Designing a minibinder for a Camelina SOSS subunit

A loop phenylalanine, within reach of two binder helices, marks the site on our target, SOSS complex subunit B homolog isoform X1 from Camelina sativa.

Target sequence: MSDCQGDFSQNKRKMVLLLLKDIVPAAQNNINTRFIILDKARSPAAAKNGENCIALAADETAAVHIQLWGDECEEFEAGDIVKLTNGIFSYVRNSGLILRAGKRGKMEKMGEFTVAFVETPNISEIQWIPDPENPKRYIQSAVVSAYSRIFPPLP

Starting minibinder, 80 residues: QSDARARRVLRLFRRAVRRIERRREAGDGDIEDLAESAERTMNFRFYLFAGSRGRRSRRIFRELLRLFGEIRRIVEELSQ

In silico complex, binder last:
């Protein structure tokens, strides 16, 4: 319905949002996704580079830890539905596997509270190893924890 | 599993109500934005599943009913 080969401009501008379960770490990413923020904590590691927060985010398929940097820490709160464009999911020193906008990406508030979510699996709590057949790709090796160790399920 | 999710949803709902109250008290935003936020908060309840008769589940539902009443009152006031 949407288009044929001759209508590629429509398809090129259509952005497909990844489900959190389908995100894989890589040194360079272009992740477009959407999630609800469930909780946020100030990161002690941010003192030298300005304010830095770690948050628990989720969609209907998985949860993940996200990094909020600078103004993002004040802008986004628990309950916000956020769209991330051109995001990065990779290992960050002192934060572990974390999803972030980086210099090229952007987080935009799209709404509040009306997204189904799960708290397991948390893709930041999965051990990833390079694929033996394609070392530029990662595959899951083990689940370190079913739930976030930073933001465990509420008692 | 379901208890922890219910507590997370309750926490988010509580935050939504407080956010709406703070905005109304501060005179922040226009009435239409505030009413829409209140209606979104009311729709959030579909994430809540209540079939339990346990004391913990009953306390959660009692708190939800109280907060829901506060939001409904705000919506009613804004509809005048």
């Amino acid at each position: 319905m949407s288009d044929c080969q001759g209508d590629f401009s429509q398809n090129k501008r259509k952005m497909v949002l990844l489900l959190l379960k389908d995100i894989v770490p890589a040194a360079q990413n272009n992740i477009n996704t959407r999630f609800i923020i469930l909780d946020k904590a100030r990161s002690p590691a941010a003192a030298k580079n300005g304010e830095n927060c770690i948050a628990l985010a989720a969609d209907e398929t998985a949860a993940v830890h996200i990094q909020l940097w600078g103004d993002e820490c004040e802008e986004f709160e628990a309950g916000d539905i956020v769209k991330l464009t051109n995001g990065i999911f990779s290992y960050v020193r002192n934060s572990g596997l974390i999803l972030r906008a980086g210099k090229r990406g952007k987080m935009e508030k799209m709404g509040e509270f009306t997204v189904a979510f799960v708290e397991t699996p948390n893709i930041s709590e999965i051990q990833w190893i390079p694929d033996p057949e394609n070392p530029k790709r990662y595959i899951q090796s083990a689940v370190v924890s079913a739930y976030s160790r930073i933001f465990p399920p509420l008692p | 599993q379901s208890d922890a999710r219910a507590r997370r949803v309750l926490r988010l709902f509580r935050r939504a109500v407080r956010r709406i109250e703070r905005r109304r008290e501060a005179g922040d935003g226009d009435i239409e934005d505030l009413a829409e936020s209140a209606e979104r908060t009311m729709n959030f309840r579909f994430y809540l599943f209540a079939g339990s008769r346990g004391r913990r589940s009953r306390r959660i539902f009692r708190e939800l009913l109280r907060l829901f009443g506060e939001i409904r009152r705000i919506v009613e006031e804004l509809s005048q």

That phenylalanine is target F113. Target residues are always labelled as such, and all others are the binder's. Each candidate makes one or more swaps in the parent, the best design so far. All structures and changes in binding are computed, not measured.

The first candidate combines R7K and R11G in helix 1. Both arginines touch target L154, while R7 hydrogen-bonds to the target P155 backbone and R11 pairs with target D39. The predicted effect is reduced binding. No reliable pose emerges, so contacts cannot explain why.

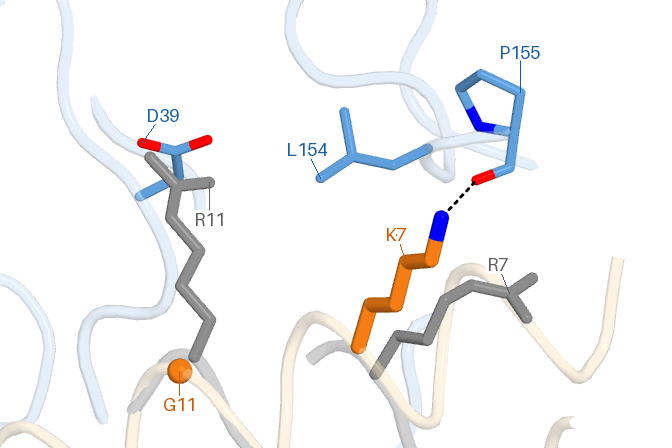
R7K and R11G by target D39, L154 and P155, with old side chains gray, new ones orange and target residues blue. Here and below, any dashes link polar atoms that lie close in one sampled model; a bond that most other predictions lack is treated as absent in the text.

Next come R7E, beside target L154 and P155, and R15Y, where arginine rests on target A78. Predicted binding increases, and both swaps are kept. E7 still touches target L154, while Y15 keeps target A78 and hydrogen-bonds to target D39. Tyrosine's ring and hydroxyl may suit this mixed surface, though either swap could be responsible.

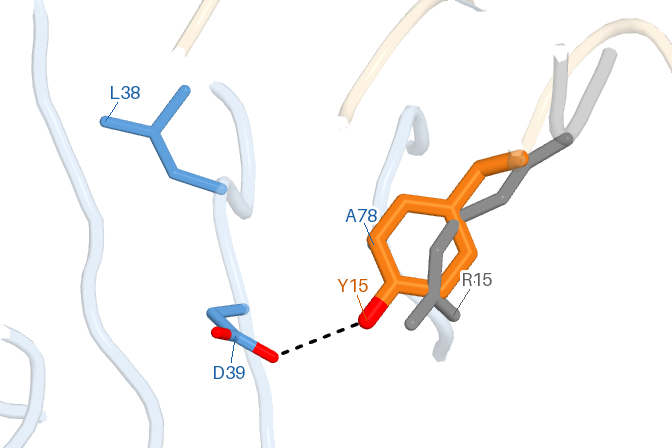
R15Y with target L38, D39 and A78.

In helix 2, L34F changes a leucine lying against target E112 and F113, and R40A an arginine grazing target T114. The computed verdict is reduced binding, so the parent stays. The new residues make much the same contacts, leaving the loss unexplained.

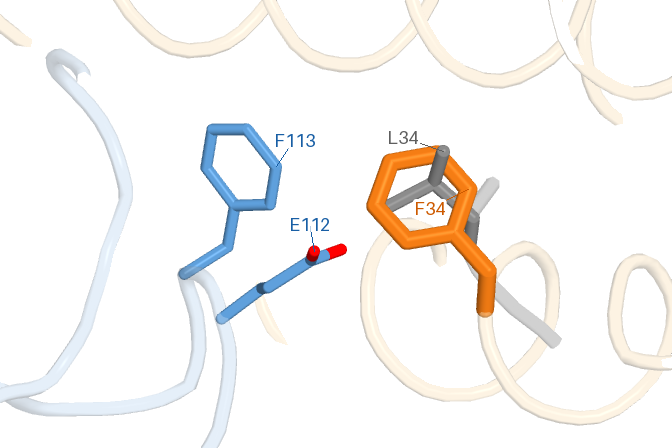
L34F beside target E112 and F113.

F13S, G29P and A38V arrive together. Of the old residues, only A38 reaches the interface, brushing target F113. Predicted affinity goes up, and all three carry forward. V38 and Y15 now pack against target F113, although Y15 loses its hydrogen bond. Better cover for that ring may help, but no swap is isolated.

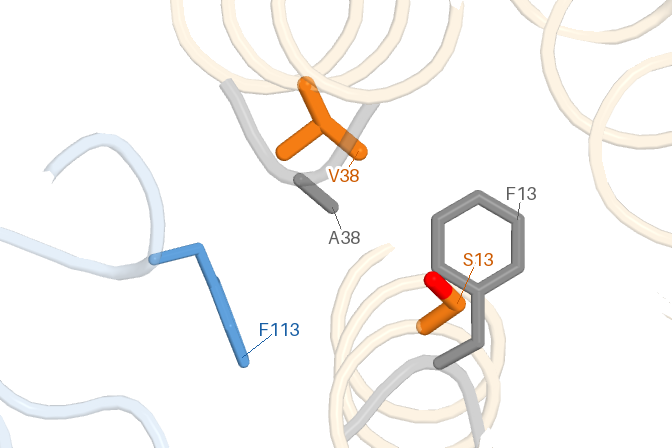
A38V and F13S with target F113.

R5Y, in the N-terminal loop, and S37G, in helix 2, replace residues that skim target V118 and T114 respectively. The variant gains predicted affinity and becomes the parent. Y5 settles against target F117 while G37 stays marginal, so aromatic packing is a plausible contributor.

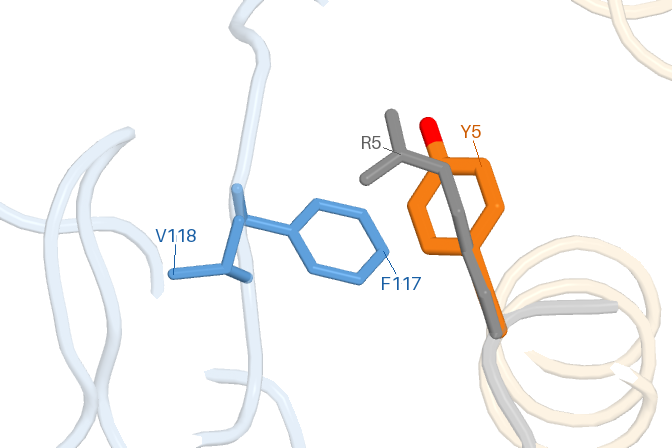
R5Y near target F117 and V118.

L12V, Y15V and R19I all alter helix 1. L12 touches target L38 and F117, Y15 touches target A78 and F113, and R19 forms salt bridges with target D80 and E112. The model finds a far weaker binder than the parent. The pose shifts, with all three new residues against target F113. Shorter reach and lost charge pairing are likely costs.

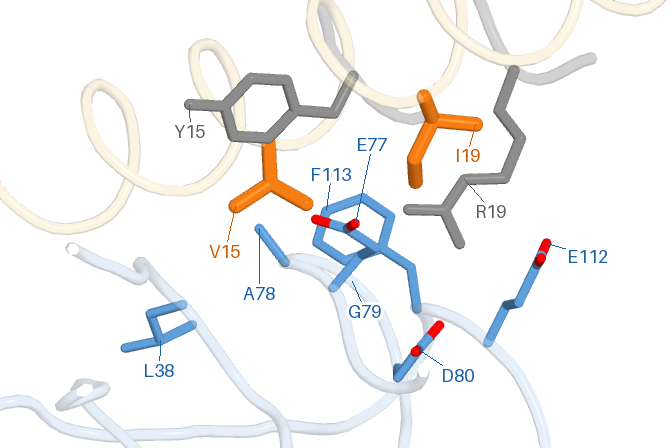
R19I and Y15V among target L38, A78, D80, E112 and F113.

D3T changes a residue grazing target L154, and R19K an arginine that, besides its salt bridges, hydrogen-bonds to the target A78 backbone. The expected effect on binding is a reduction. T3 stays peripheral, and K19 pairs with target E77, D80 and E112 but loses the backbone bond. Charge alone may not replace arginine's branched hydrogen-bonding group.

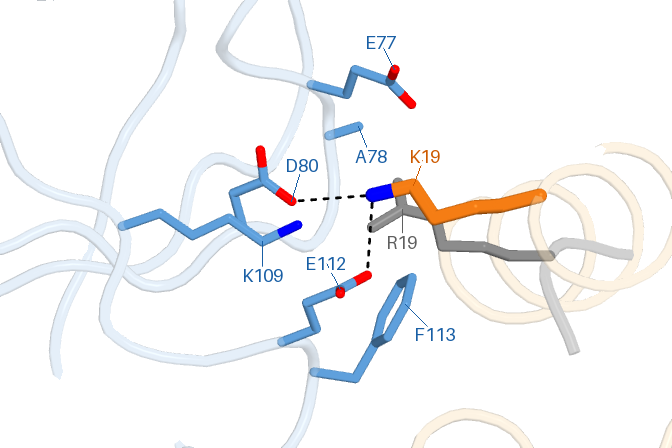
R19K with target E77, A78, D80 and E112.

The next candidate pairs R11H with A16V. R11 currently hydrogen-bonds to the target P153 backbone, and A16 sits against target F113. The predicted change in binding is a large decrease. H11 touches target L154 instead, and V16 keeps its neighbour. The lost bond or crowding by valine could be responsible.

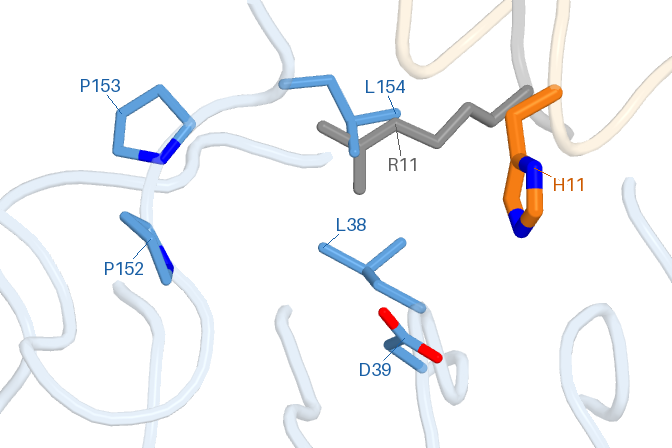
R11H near target D39, P153 and L154.

R11K revisits that arginine at target P153, while G37R replaces a glycine just reaching target T114. The modelled verdict is greatly reduced binding. The binder adopts a different pose in which neither new residue holds a contact. Position 37 may lack room for arginine, or lysine may substitute poorly at 11.

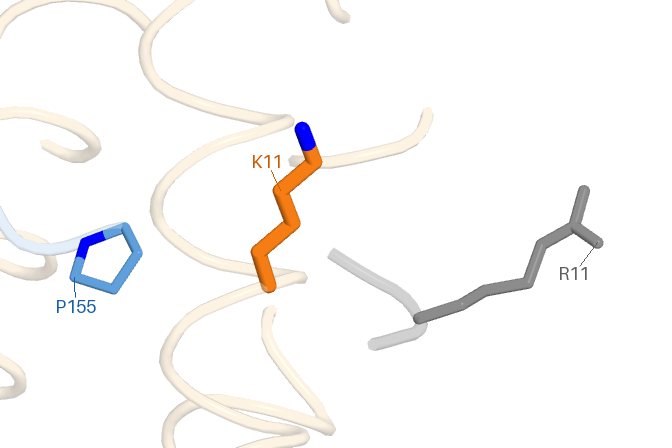
R11K and target P155, with the old binder laid onto the new pose.

R19A and R23K alter two arginines that pair with target E112, with R19 also holding target A78, D80 and F113. Predicted affinity drops steeply. There is no trustworthy pose to inspect, but alanine cannot form salt bridges, which probably matters beside this acidic patch.

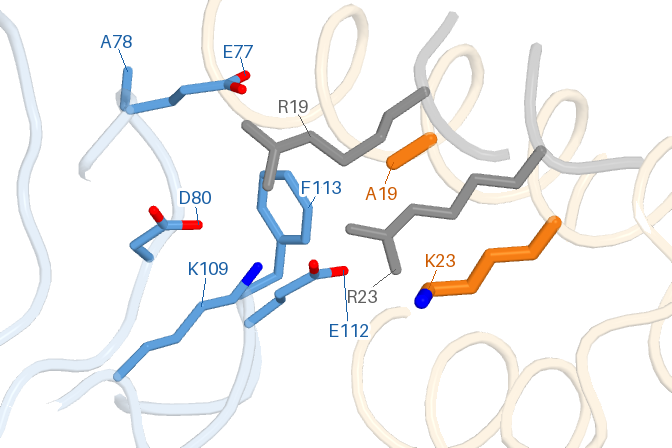
R19A and R23K by target A78, D80, E112 and F113.

R45Q alone changes a helix 2 residue that hydrogen-bonds to the target V115 backbone. The variant is expected to gain affinity, and it becomes the parent. Q45 lies against target A116 and bonds to the target F117 backbone, while R8 rearranges its contacts. A shorter, neutral amide seems to fit this loop better.

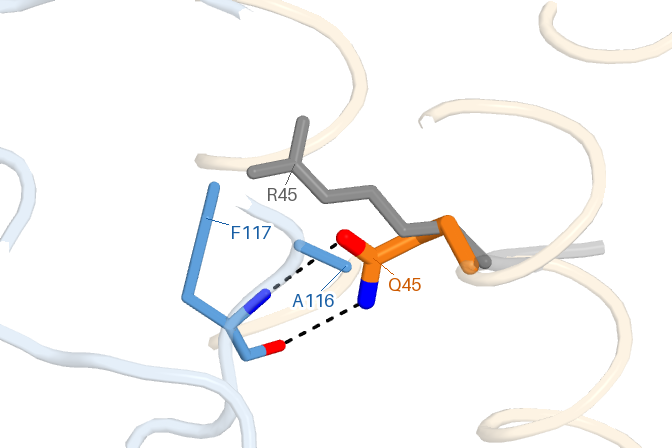
R45Q with target A116 and F117, the old binder overlaid on the new pose.

Y15N replaces the ring resting on target F113. The result is a far weaker predicted binder than the parent. N15 hydrogen-bonds to the target A78 backbone but leaves the phenylalanine, and R8 loses contacts too. The new bond apparently cannot repay the lost packing.

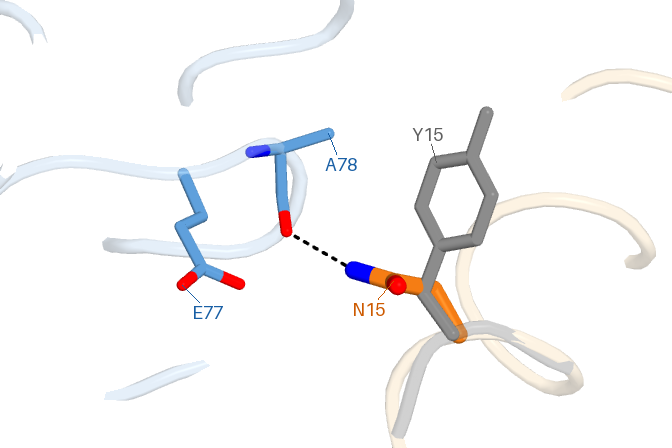
Y15N with target E77 and A78, the old binder overlaid on the new pose.

D3T returns alongside R59G and L64V in helix 3. None of the old residues steadily touches the target. The computed effect is a large reduction in binding. T3 merely brushes target L154, and R8 and R11 lose contacts. Glycine and valine favor helices less than the residues they replace, so the fold may suffer.

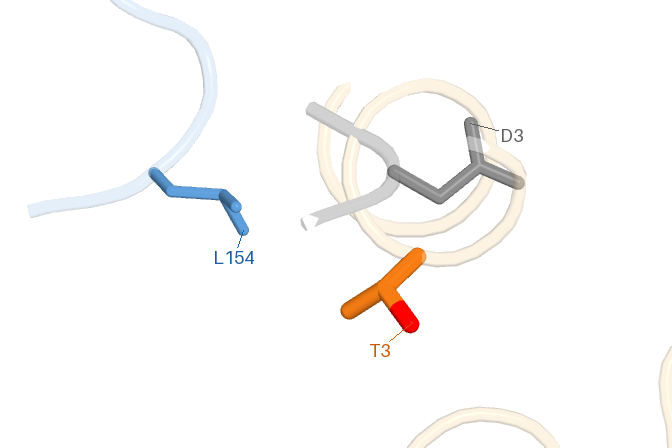
D3T beside target L154.

D3T is then paired with A6P at the start of helix 1, again at positions without lasting target contact. Predicted binding increases, and both swaps are kept. T3 now makes backbone-to-backbone hydrogen bonds with target E119 and T120, and its neighbours gain packing. P6 makes no steady contact, but since earlier D3T candidates lacked these bonds, the rigid proline may steer the N-terminus into place.

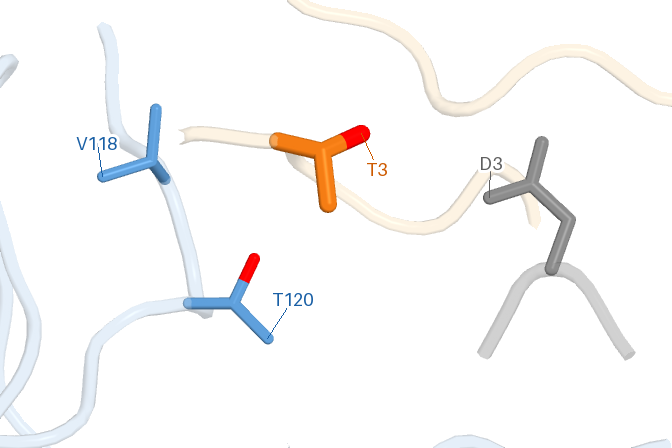
D3T with target V118 and T120, the old binder overlaid on the new pose.

V38E changes a valine that now only skims target F113 and T114. The predicted verdict is sharply reduced binding. E38 hydrogen-bonds to target T114, but T41 loses its bond to that residue's backbone. Partly burying a charge may cost more than the new bond returns.

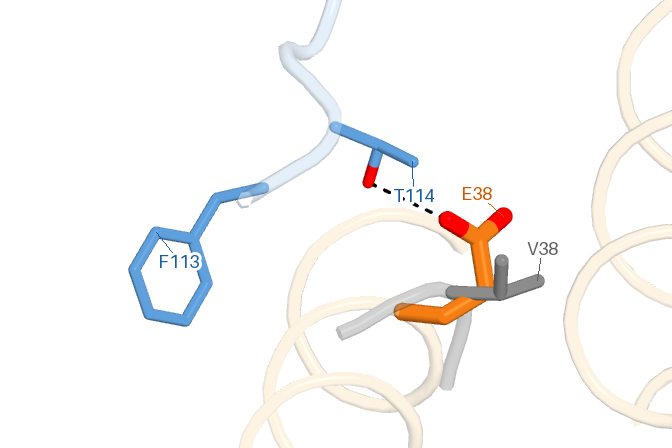
V38E beside target F113 and T114.

L12Y replaces a leucine nestled among target L38, A78, F113 and F117. Predicted affinity goes down. Y12 keeps both phenylalanines but trades the others for target I36 and G79, suggesting that leucine fits this hydrophobic patch more closely.

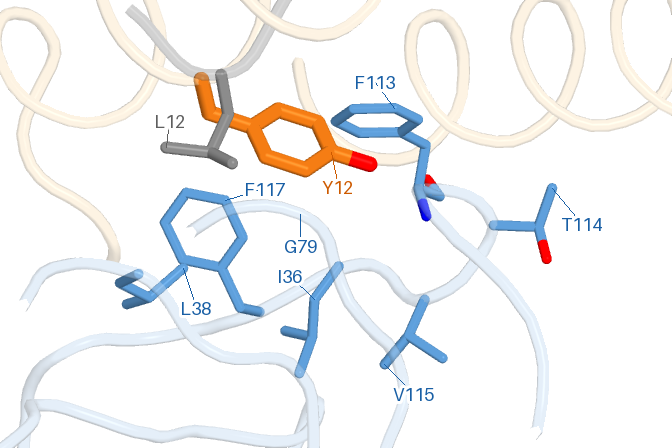
L12Y among target I36, L38, G79, F113 and F117.

Y5W comes with R8F. Y5 touches target E119, T120, Y147 and P153, while R8 pairs with target D39 and E119 and bonds to the backbone of target F151 and P152. The variant loses much predicted affinity. F8 packs widely but forms no salt bridges, W5 hardly reaches target E119, and T3 loses its backbone pairing. Aromatic bulk seems a poor substitute for this polar network.

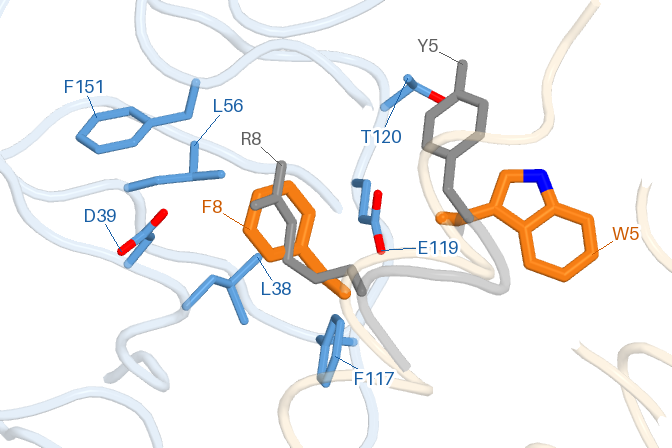
R8F and Y5W with target D39, F117, E119 and T120.

A16E changes the alanine against target F113, and R56T an arginine bonded to the target P155 backbone. The model gives a far weaker binder than the parent. E16 lies near the similarly charged target E112, and T56 loses touch with the target. Repulsion and the missing bond may both contribute.

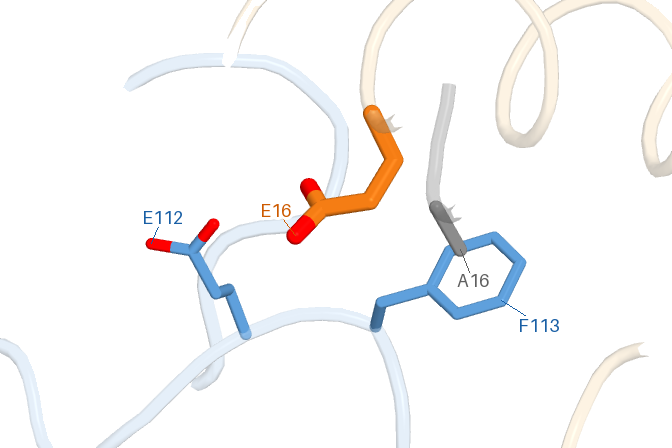
A16E beside target E112 and F113.

The best design is therefore the candidate that added D3T and A6P. It also carries R5Y, E7 from R7E, F13S, R15Y, G29P, S37G, A38V and R45Q. It is predicted to bind far better than the start, with a confidently modelled interface.

Final sequence: QSTAYPERVLRLSRYAVRRIERRREAGDPDIEDLAEGVERTMNFQFYLFAGSRGRRSRRIFRELLRLFGEIRRIVEELSQ

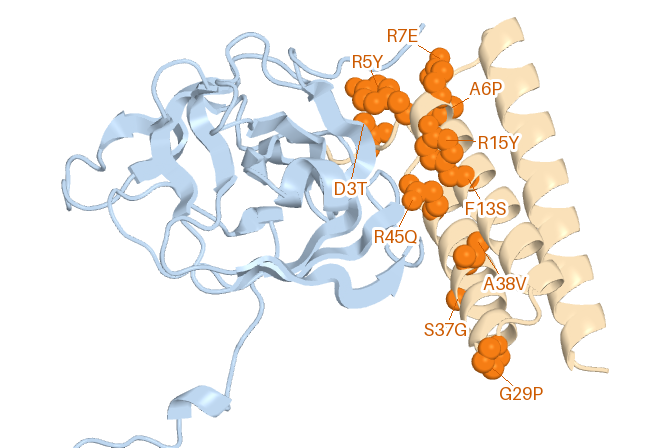
The final complex, with the target pale blue, the binder pale orange and side chains changed from the start as orange spheres.

The predictions favor a helix that covers target L38, A78, F113 and F117 with well-sized side chains: V9, L12, a small A16 and an aromatic Y15. Arginines flank this patch, with R8 and R11 at target D39, R8 also at target E119, and R19 and R23 at target E112, though their value is inferred from combined swaps. The models also favor hydrogen bonds to the target's backbone, from T41, Q45, R56 and an N-terminus carrying T3, Y5 and P6.

Single swaps argue against tyrosine at 12, asparagine at 15 and glutamate at 38. Less directly, the predictions discourage replacing the flanking arginines, placing an acid near target E112, and putting poor helix formers into helix 3.